# Mutating a helical minibinder against a viral nucleoside 2-deoxyribosyltransferase

The starting design was a 90-residue helical minibinder, modelled with its second helix lying across a viral nucleoside 2-deoxyribosyltransferase. All structures and binding outcomes here come from computation, not experiment.

Target sequence: MRPTIYLAGAIRKSADPVSWRVDIQQSSNEFEFHNPIRRDVDAESPAEAVVEGDLELIDDSNGLLVGWHDDVPSVGTPMEVLHASRLDIPVVVWRRDDGDSTLSPWLRYYTDVVREQRDAALWQLHGLVSGGGGGR

Starting binder sequence: SSEELKEAREEAKSLLVELAKALKDDEKIDDSLKEKLEFKRETIKYYLKRLRKLEKRIKESKDEKEIRELEKKLDKTLISLIKFIEKIKQ

Co-folded model of the target and the binder:
Amino acid sequence: MRPTIYLAGAIRKSADPVSWRVDIQQSSNEFEFHNPIRRDVDAESPAEAVVEGDLELIDDSNGLLVGWHDDVPSVGTPMEVLHASRLDIPVVVWRRDDGDSTLSPWLRYYTDVVREQRDAALWQLHGLVSGGGGGR
Amino acid sequence: SSEELKEAREEAKSLLVELAKALKDDEKIDDSLKEKLEFKRETIKYYLKRLRKLEKRIKESKDEKEIRELEKKLDKTLISLIKFIEKIKQ
């Protein structure tokens, strides 16, 4: 049974929140994915519908992949990272920018691994969610 | 057991030292080997961090039912670390 990964990252402030998520979903056959970009919610939806829906997807996930850009603000992403960490769900941040700034201490504390290459981030996450076997 | 936890942690820390030395020569290491060493290092760091957080939660808890559940998670995490160490030493 393939592990399920929630694809966290900025949505409202991102110029293109969709393409990187779709690329991952199309290129990986080792995971099932929860993509929080859903047809049944939008920017006008009540916060309850957006947030509870996303938290339910995280609760149903084995791991969290965070597509992170320093230049794209997101309030929800760090909250989702905290939520996953409280549930002992592994969190890997894929740092998508070329910035050399250090992540916030809050994000570093609740993130398990930071990788700068997409496939390395996915490989690491697969190892963590596979129950300590690494690449098993 | 408390002795198994101590031994696994000591071995994990020794492996982290070895991995750090190997990664310092990164200008002479090809990308494939570098990624494998990073994977091992980050996985060991993950297990050590998780063990530390679970121990802290157990120490801070006043709920016997929660403590028993956390101790089960601690044991599972310890077993996963031991298996990973055995795998990478082969």
């Amino acid at each position: 049974m393939r592990p399920t990964i929630y694809l966290a990252g900025a949505i409202r402030k991102s110029a293109d929140p969709v393409s990187w998520r779709v690329d991952i979903q199309q290129s990986s056959n080792e995971f099932e994915f929860h993509n929080p970009i859903r047809r049944d919610v939008d920017a006008e939806s009540p916060a309850e519908a957006v947030v509870e829906g996303d938290l339910e997807l995280i609760d149903d996930s084995n791991g969290l992949l965070v597509g992170w850009h320093d230049d794209v603000p997101s309030v929800g992403t760090p909250m989702e990272v905290l939520h996953a960490s409280r549930l002992d769900i592994p969190v890997v941040v894929w740092r998508r920018d070329d910035g050399d700034s250090t992540l916030s201490p809050w994000l570093r504390y609740y993130t398990d691994v930071v990788r700068e290459q997409r496939d390395a981030a996915l490989w690491q996450l697969h190892g963590l969610v596979s129950g300590g076997g690494g690449g098993r | 057991s408390s002795e198994e936890l101590k031994e696994a942690r000591e071995e994990a820390k020794s492996l982290l030292v070895e991995l750090a030395k190997a990664l310092k020569d990164d200008e002479k290491i090809d990308d494939s080997l570098k990624e494998k060493l990073e994977f091992k290092r980050e996985t060991i760091k993950y297990y050590l961090k998780r063990l530390r957080k679970l121990e802290k939660r157990i120490k801070e808890s006043k709920d016997e039912k929660e403590i028993r559940e956390l101790e089960k998670k601690l044991d599972k995490t310890l077993i996963s670390l031991i298996k990973f160490i055995e795998k990478i030493k082969q």

Near one end of helix 2, the binder's Glu35 formed a salt bridge with the target's Arg115. Binder Phe39 lay against Trp123, Gln124 and Gly127 on a target helix, and Thr43 hydrogen-bonded to that same Gln124. Further along, Glu42 rested on the target's Val113, and Tyr46 covered its Pro90, Asp112 and Leu128.

Basic binder residues came next. Lys49 hydrogen-bonded to the backbone of target Tyr109 and Thr111, Lys53 also engaged Tyr109, and Arg50 and Arg57 met target Asp88. From helix 3, Lys73 added a salt bridge to Asp88, and Ser80 bonded to the backbone of target Gly131.

Mutations below always refer to the binder, and each variant was built on and compared with the best design so far.

## 1. F39Y and R50Q

Together, F39Y and R50Q left the score about level and were not kept. Tyr39 covered the target's Trp123, Gln124 and Gly127 as phenylalanine had, while neutral Gln50 only grazed Asp88, which arginine had leaned against.

Binder Lys49 and Lys53 gained salt bridges to target Asp112 and Asp88, respectively. Meanwhile, Lys53 left target Tyr109, and the bridge from binder Glu35 to Arg115 disappeared. These gains and losses may have offset one another.

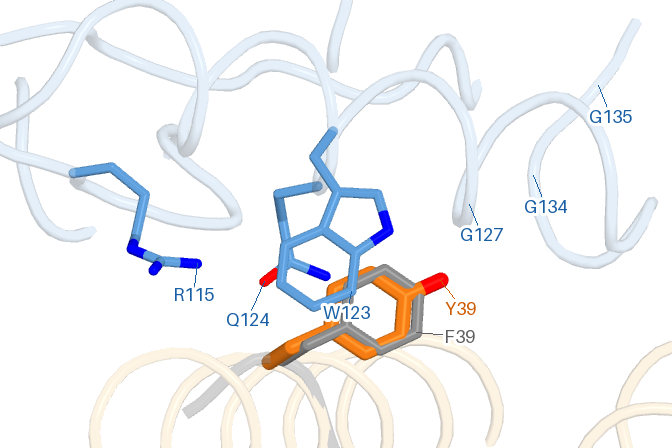
F39Y near target Arg115, Trp123, Gln124 and Gly127, with the old side chain in gray, the new one in orange and target residues in blue. Here and below, any dashes link polar atoms that lie close in one sampled model; a bond that most other predictions lack is treated as absent in the text.

## 2. Y46E and R50H

The combination of Y46E and R50H was computed to be strongly unfavorable. The model could not place this binder reliably, so there were no new contacts to interpret. Tyr46 had covered the target's Pro90, Asp112 and Leu128, and glutamate would put a negative charge beside two hydrophobic residues and an acid. Histidine would also remove most of the positive charge that Arg50 held near target Asp88. Either could have contributed.

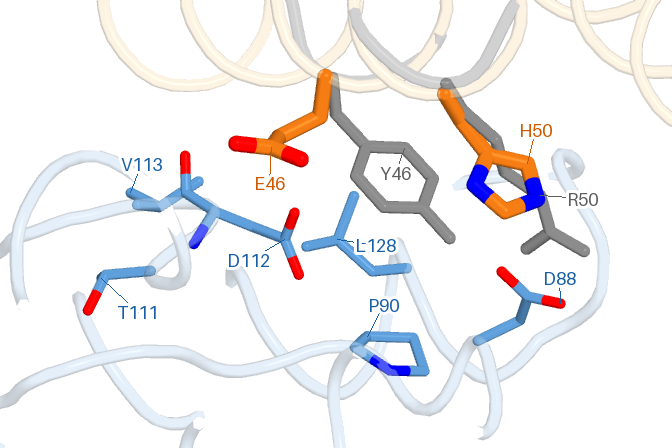
Y46E and R50H laid onto the earlier pose, near target Asp88, Pro90, Asp112 and Leu128.

## 3. K36F and K87Q

K36F with K87Q was computed to be roughly neutral and was not carried forward. On helix 2, Phe36 settled against target Trp123, which lysine had only brushed. On helix 3, Gln87 gave up lysine's faint contact with target Gly134 and Arg136. The binder also lost the Glu35 bridge to Arg115 and the Tyr46 contact with Pro90, so the new aromatic contact came with no net benefit.

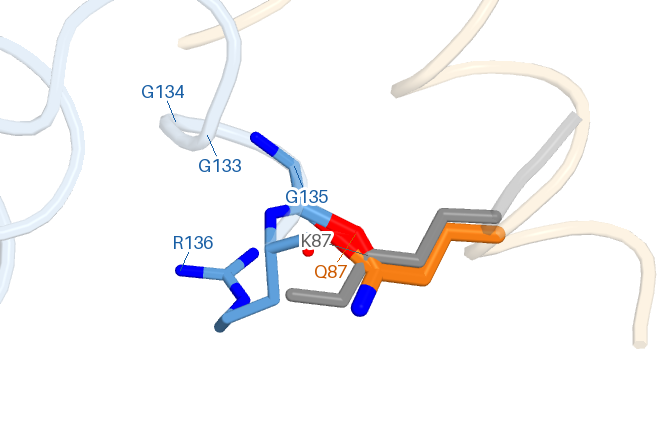
K87Q beside target Gly133, Gly134, Gly135 and Arg136.

## 4. F39Y

On its own, F39Y made no real difference to the score, and the starting design stayed in place. Both rings lay against the target's Trp123, Gln124 and Gly127. The site appeared to have room for tyrosine's hydroxyl without offering it a new partner.

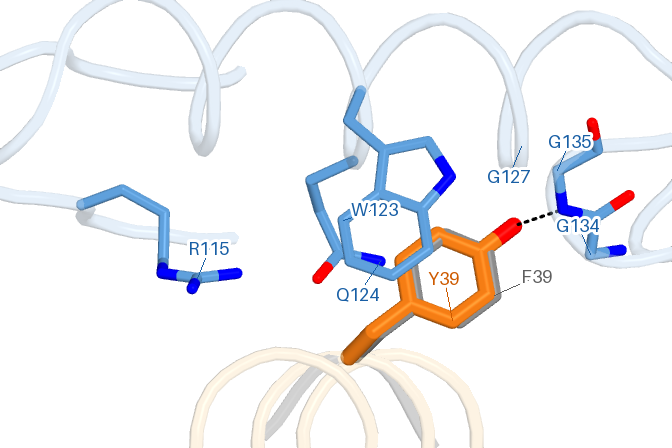
F39Y with target Trp123, Gln124, Gly127 and nearby Arg115.

## 5. E38Y

By the score, E38Y was neither superior nor inferior, and it was not retained. Glu38, on helix 2, had made only glancing contact with target Arg115 and Gln124. Tyrosine lay against Arg115, a common pairing for an aromatic ring, and binder Tyr47 gained a hydrogen bond to the backbone of target Gly131. The extra contacts did not translate into better predicted binding.

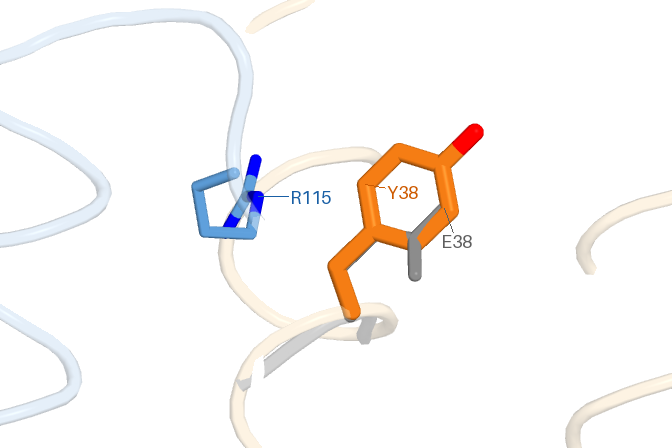
E38Y next to target Arg115.

## 6. T43N and K49Q

With T43N and K49Q, the design was far inferior by the score, and its position on the target became uncertain. Thr43 had hydrogen-bonded to target Gln124, and Lys49 to the backbone of Tyr109 and Thr111. Both replacements can form hydrogen bonds, but asparagine differs from threonine in shape, and glutamine lacks lysine's reach and charge. Geometry may matter more than polarity here, though the two effects could not be separated.

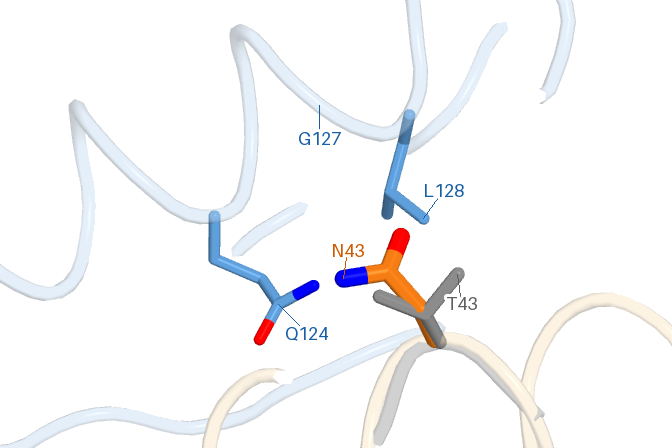
T43N laid onto the earlier pose, near target Gln124, Gly127 and Leu128.

## 7. K53V and K87Y

K53V paired with K87Y was computed to be unfavorable. Lys53 had rested against target Tyr109 and bonded to its backbone, whereas the short valine made no lasting contact. Tyr87 found no partner either, losing lysine's light touch on the target's tail.

Position 53 seemed the likelier cause, although neither mutation was isolated. It had also left Tyr109 in variant 1, but there the lysine could turn to Asp88, an option valine lacked.

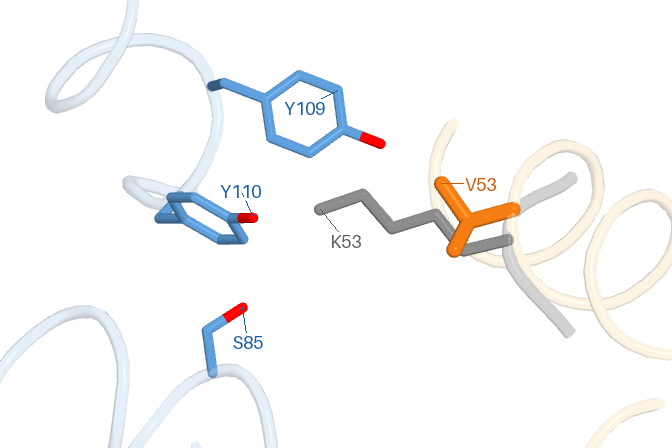
K53V near target Ser85, Tyr109 and Tyr110.

## 8. E35L

E35L proved inferior by the score. Glutamate's salt bridge to target Arg115 gave way to weak leucine contacts with Gln117, Ala120 and Trp123. Binder Lys53 also lost its hold on Tyr109, while Tyr47 gained a bond to the backbone of target Gly131.

An acid seemed to suit this spot better than a hydrophobic side chain. The bridge alone may not explain it, since variants 1 and 3 kept the glutamate and lost the bridge at no net cost.

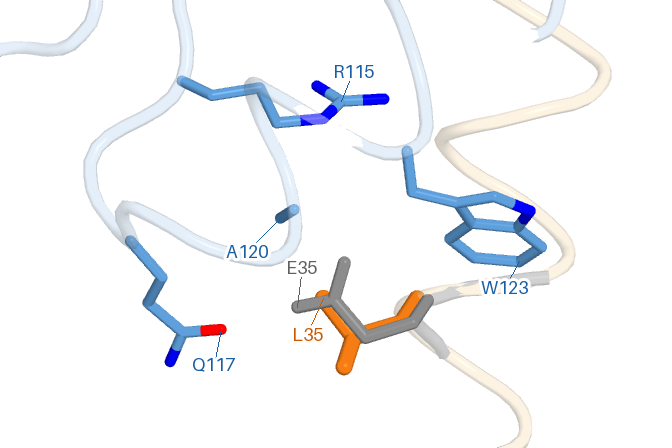
E35L among target Arg115, Gln117, Ala120 and Trp123.

## 9. E38I

E38I was computed to be favorable and became the best design so far. Where glutamate had only skimmed the target's Arg115 and Gln124, isoleucine sat against Arg115. Arginine has a sizeable hydrocarbon stem, which a nonpolar side chain can cover while leaving the charged tip available.

Tyrosine had also reached Arg115 without improving the score, so contact alone was not enough. Isoleucine's compact, branched shape may have fitted better.

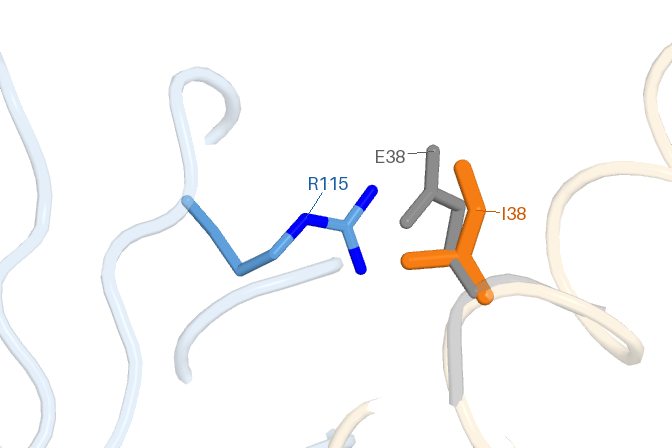
E38I next to target Arg115.

## 10. E35M and R57L

Adding E35M and R57L to the Ile38 design was computed to be highly unfavorable, and no dependable binding arrangement emerged. The mutations removed charges from opposite ends of helix 2's contact face: Glu35 had paired with target Arg115, and Arg57 with target Asp88. Neither methionine nor leucine can form such a bridge. Losing both anchors was a plausible cause, but their shares were unknown.

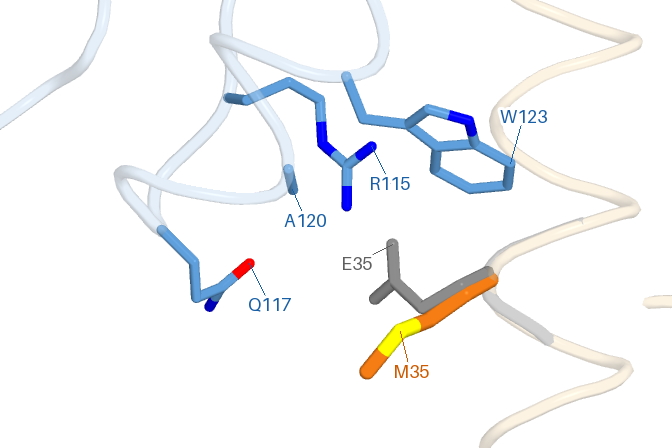
E35M laid onto the earlier pose, near target Arg115, Gln117, Ala120 and Trp123.

## 11. F39L and K56R

The variant carrying F39L and K56R came out inferior by the score. Leu39 still met target Trp123 and Gln124 but no longer reached Gly127. Arg56 gained a hydrogen bond to target Tyr109, where lysine had had no regular partner.

Glycine leaves a flat patch on a helix, which a ring can cover well. Losing that coverage may have outweighed the new bond, though the mutations were only tested together.

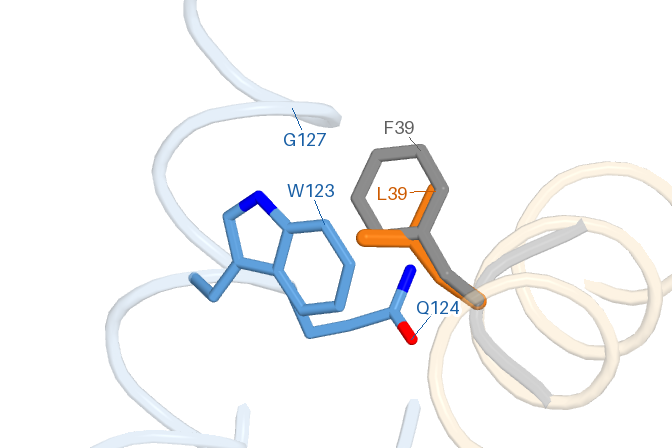
F39L against target Trp123, Gln124 and Gly127.

## 12. E35L

E35L, this time on the Ile38 design, was markedly inferior by the score. The binder could no longer be positioned with confidence, a larger setback than in variant 8. With position 38 already nonpolar, this mutation removed the remaining acid that had contacted target Arg115, which may explain the steeper drop.

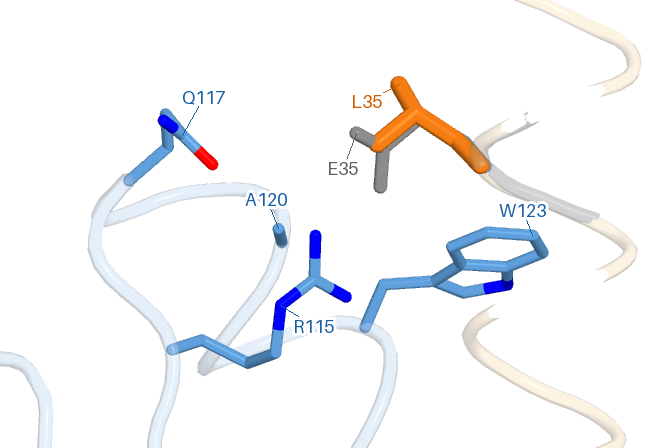
E35L laid onto the earlier pose, with target Arg115, Gln117, Ala120 and Trp123.

## 13. E42W and L54V

E42W and L54V together were computed to be very unfavorable, leaving no trustworthy model of the complex. Glu42 had rested on Val113 in a target strand, near the middle of the interface, where a bulky tryptophan might not fit. Leu54 had made no consistent target contact, but valine is a poorer helix former and could have unsettled helix 2. Both explanations remained tentative.

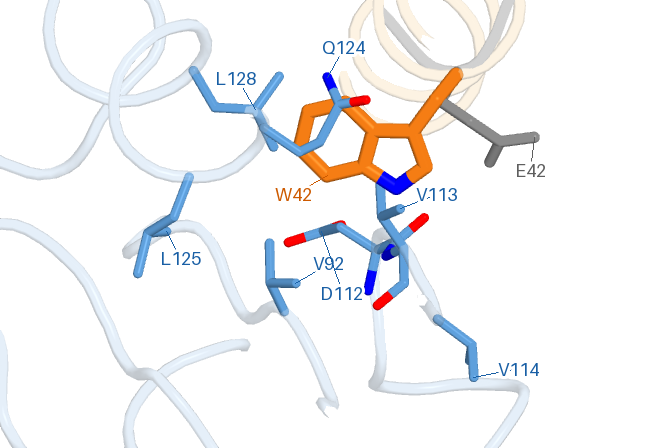
E42W laid onto the earlier pose, near target Val92, Asp112, Val113, Gln124 and Leu128.

## 14. F39Y and L54F

F39Y combined with L54F was superior by the score, and both joined E38I in the best design so far. Tyr39 kept the usual contacts with target Trp123, Gln124 and Gly127. Phe54 reached target Asp88, which leucine had not, and neighboring binder Lys53 gained a salt bridge to Asp88 and a hydrogen bond to the backbone of target Ser85.

Because F39Y alone had been neutral in the starting design, a closer fit around Asp88 was the more likely source of the gain. L54F was never tested alone, however, so the credit belonged to the pair.

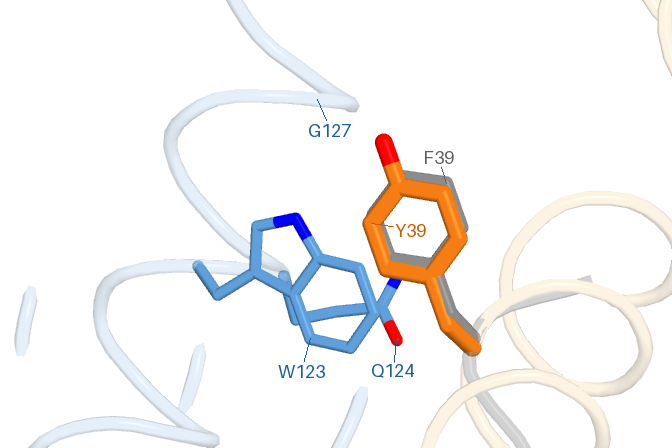
F39Y against target Trp123, Gln124 and Gly127.

## 15. K6R

The score was essentially unchanged by K6R, which was not adopted. Position 6 lay on helix 1, away from the interface. Neither side chain engaged the target, and the swap preserved the positive charge.

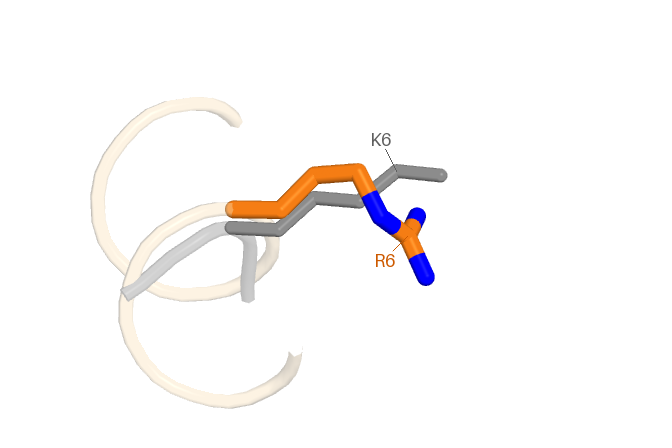
K6R, with no target residue close enough to be drawn.

## 16. K6R and S80N

K6R with S80N was computed to be about neutral, so the best design so far stood. Arg6 again stayed clear of the target. On helix 3, Ser80 had been bonding to the backbone of both target Gly131 and Gly132. Asparagine kept the Gly131 bond and nestled against that residue but lost Gly132, apparently an even trade.

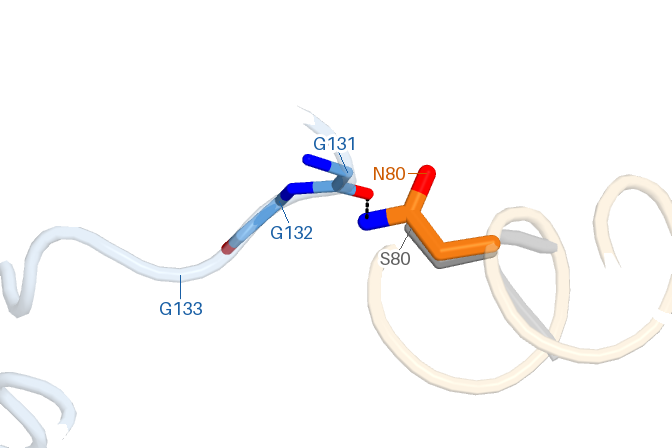
S80N beside target Gly131, Gly132 and Gly133.

## 17. D26A and R50M

Introducing D26A and R50M was computed to be unfavorable. Position 26, in a binder loop, was out of contact before and after. In the best design so far, Arg50 hydrogen-bonded to the backbone of target Asp88 and Gly133 and lay against Asp88 and Gly134. Methionine kept only the side-on contact with Asp88, although binder Lys49 gained a salt bridge to target Asp112.

The lost hydrogen bonds were the likelier cause, but a loop effect from D26A could not be excluded. R50Q had been tolerated in variant 1, when Arg50 was not making those bonds.

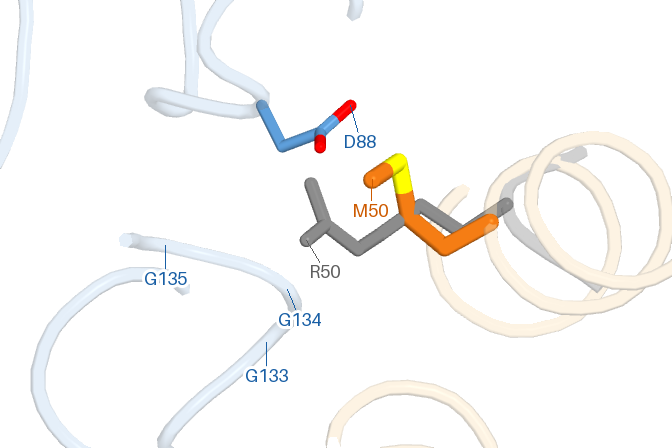
R50M near target Asp88, Gly133, Gly134 and Gly135.

## 18. R9K and S80N

R9K plus S80N scored on a par with the best design so far and was set aside. Position 9, on helix 1, had no target partner with either side chain. Asn80 again held target Gly131 and released Gly132, and this time binder Tyr47 moved against Gly132 and bonded to its backbone. The target's glycine-rich tail seemed to accept several arrangements equally well.

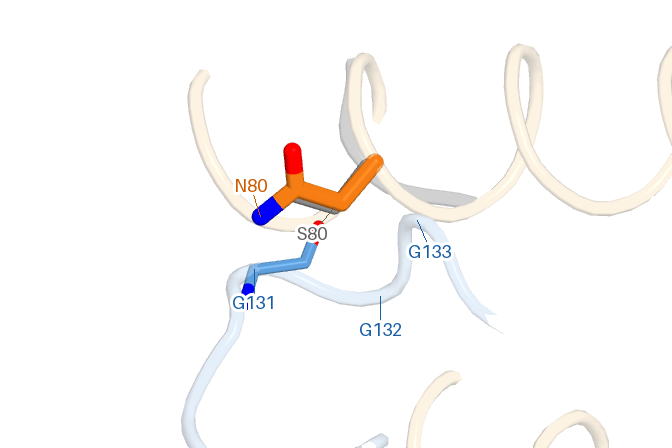
S80N with target Gly131, Gly132 and Gly133.

## 19. K13E

K13E was computed to have no appreciable effect and was not kept. It reversed a charge on helix 1, but neither lysine nor glutamate contacted the target, which probably explains why it mattered so little.

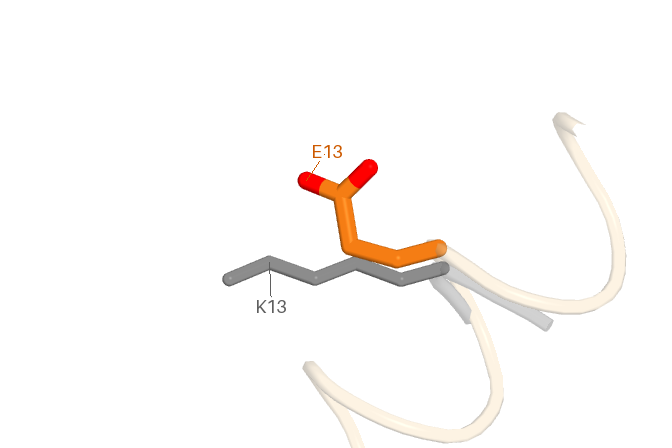
K13E, with no target residue near enough to be shown.

## The final design and what the target wants

The overall best was variant 14, carrying E38I, F39Y and L54F. It was far superior to the starting design by the score, and its interface was predicted with confidence.

Final binder sequence: SSEELKEAREEAKSLLVELAKALKDDEKIDDSLKEKLIYKRETIKYYLKRLRKFEKRIKESKDEKEIRELEKKLDKTLISLIKFIEKIKQ

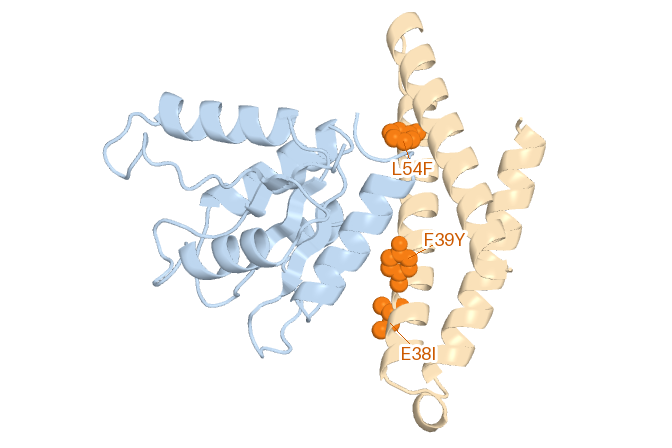
The final complex, with the target in pale blue, the binder in pale orange and the side chains that differ from the start as orange spheres.

The predictions favored an interface carried by binder helix 2, with an acid at one end, rings in the middle and basic residues at the other end. At the target's Arg115, they favored glutamate at binder position 35 and a compact hydrophobic isoleucine at 38, both supported by single mutations. Position 39 accepted either phenylalanine or tyrosine over target Trp123, Gln124 and Gly127. Binder Glu42, Thr43, Tyr46 and Lys49 looked worth preserving, although each was changed only as part of a pair.

Around target Asp88, the best-scoring arrangement used long, positive side chains at binder positions 50, 53 and 57, alongside Phe54 and the untested Lys73. Position 80 took either serine or asparagine against the target's glycine-rich tail, and the helix 1 mutations made little difference.

The clearest thing to avoid was a hydrophobic residue at 35. Paired mutations also argued against a bulky residue at 42, an acid at 46, losing the ring at 39, and nonpolar replacements for the basic residues facing Asp88. Extra contacts often left predicted binding unchanged, so the predictions favored adding well-fitting side chains while keeping the existing charge pairs and hydrogen bonds.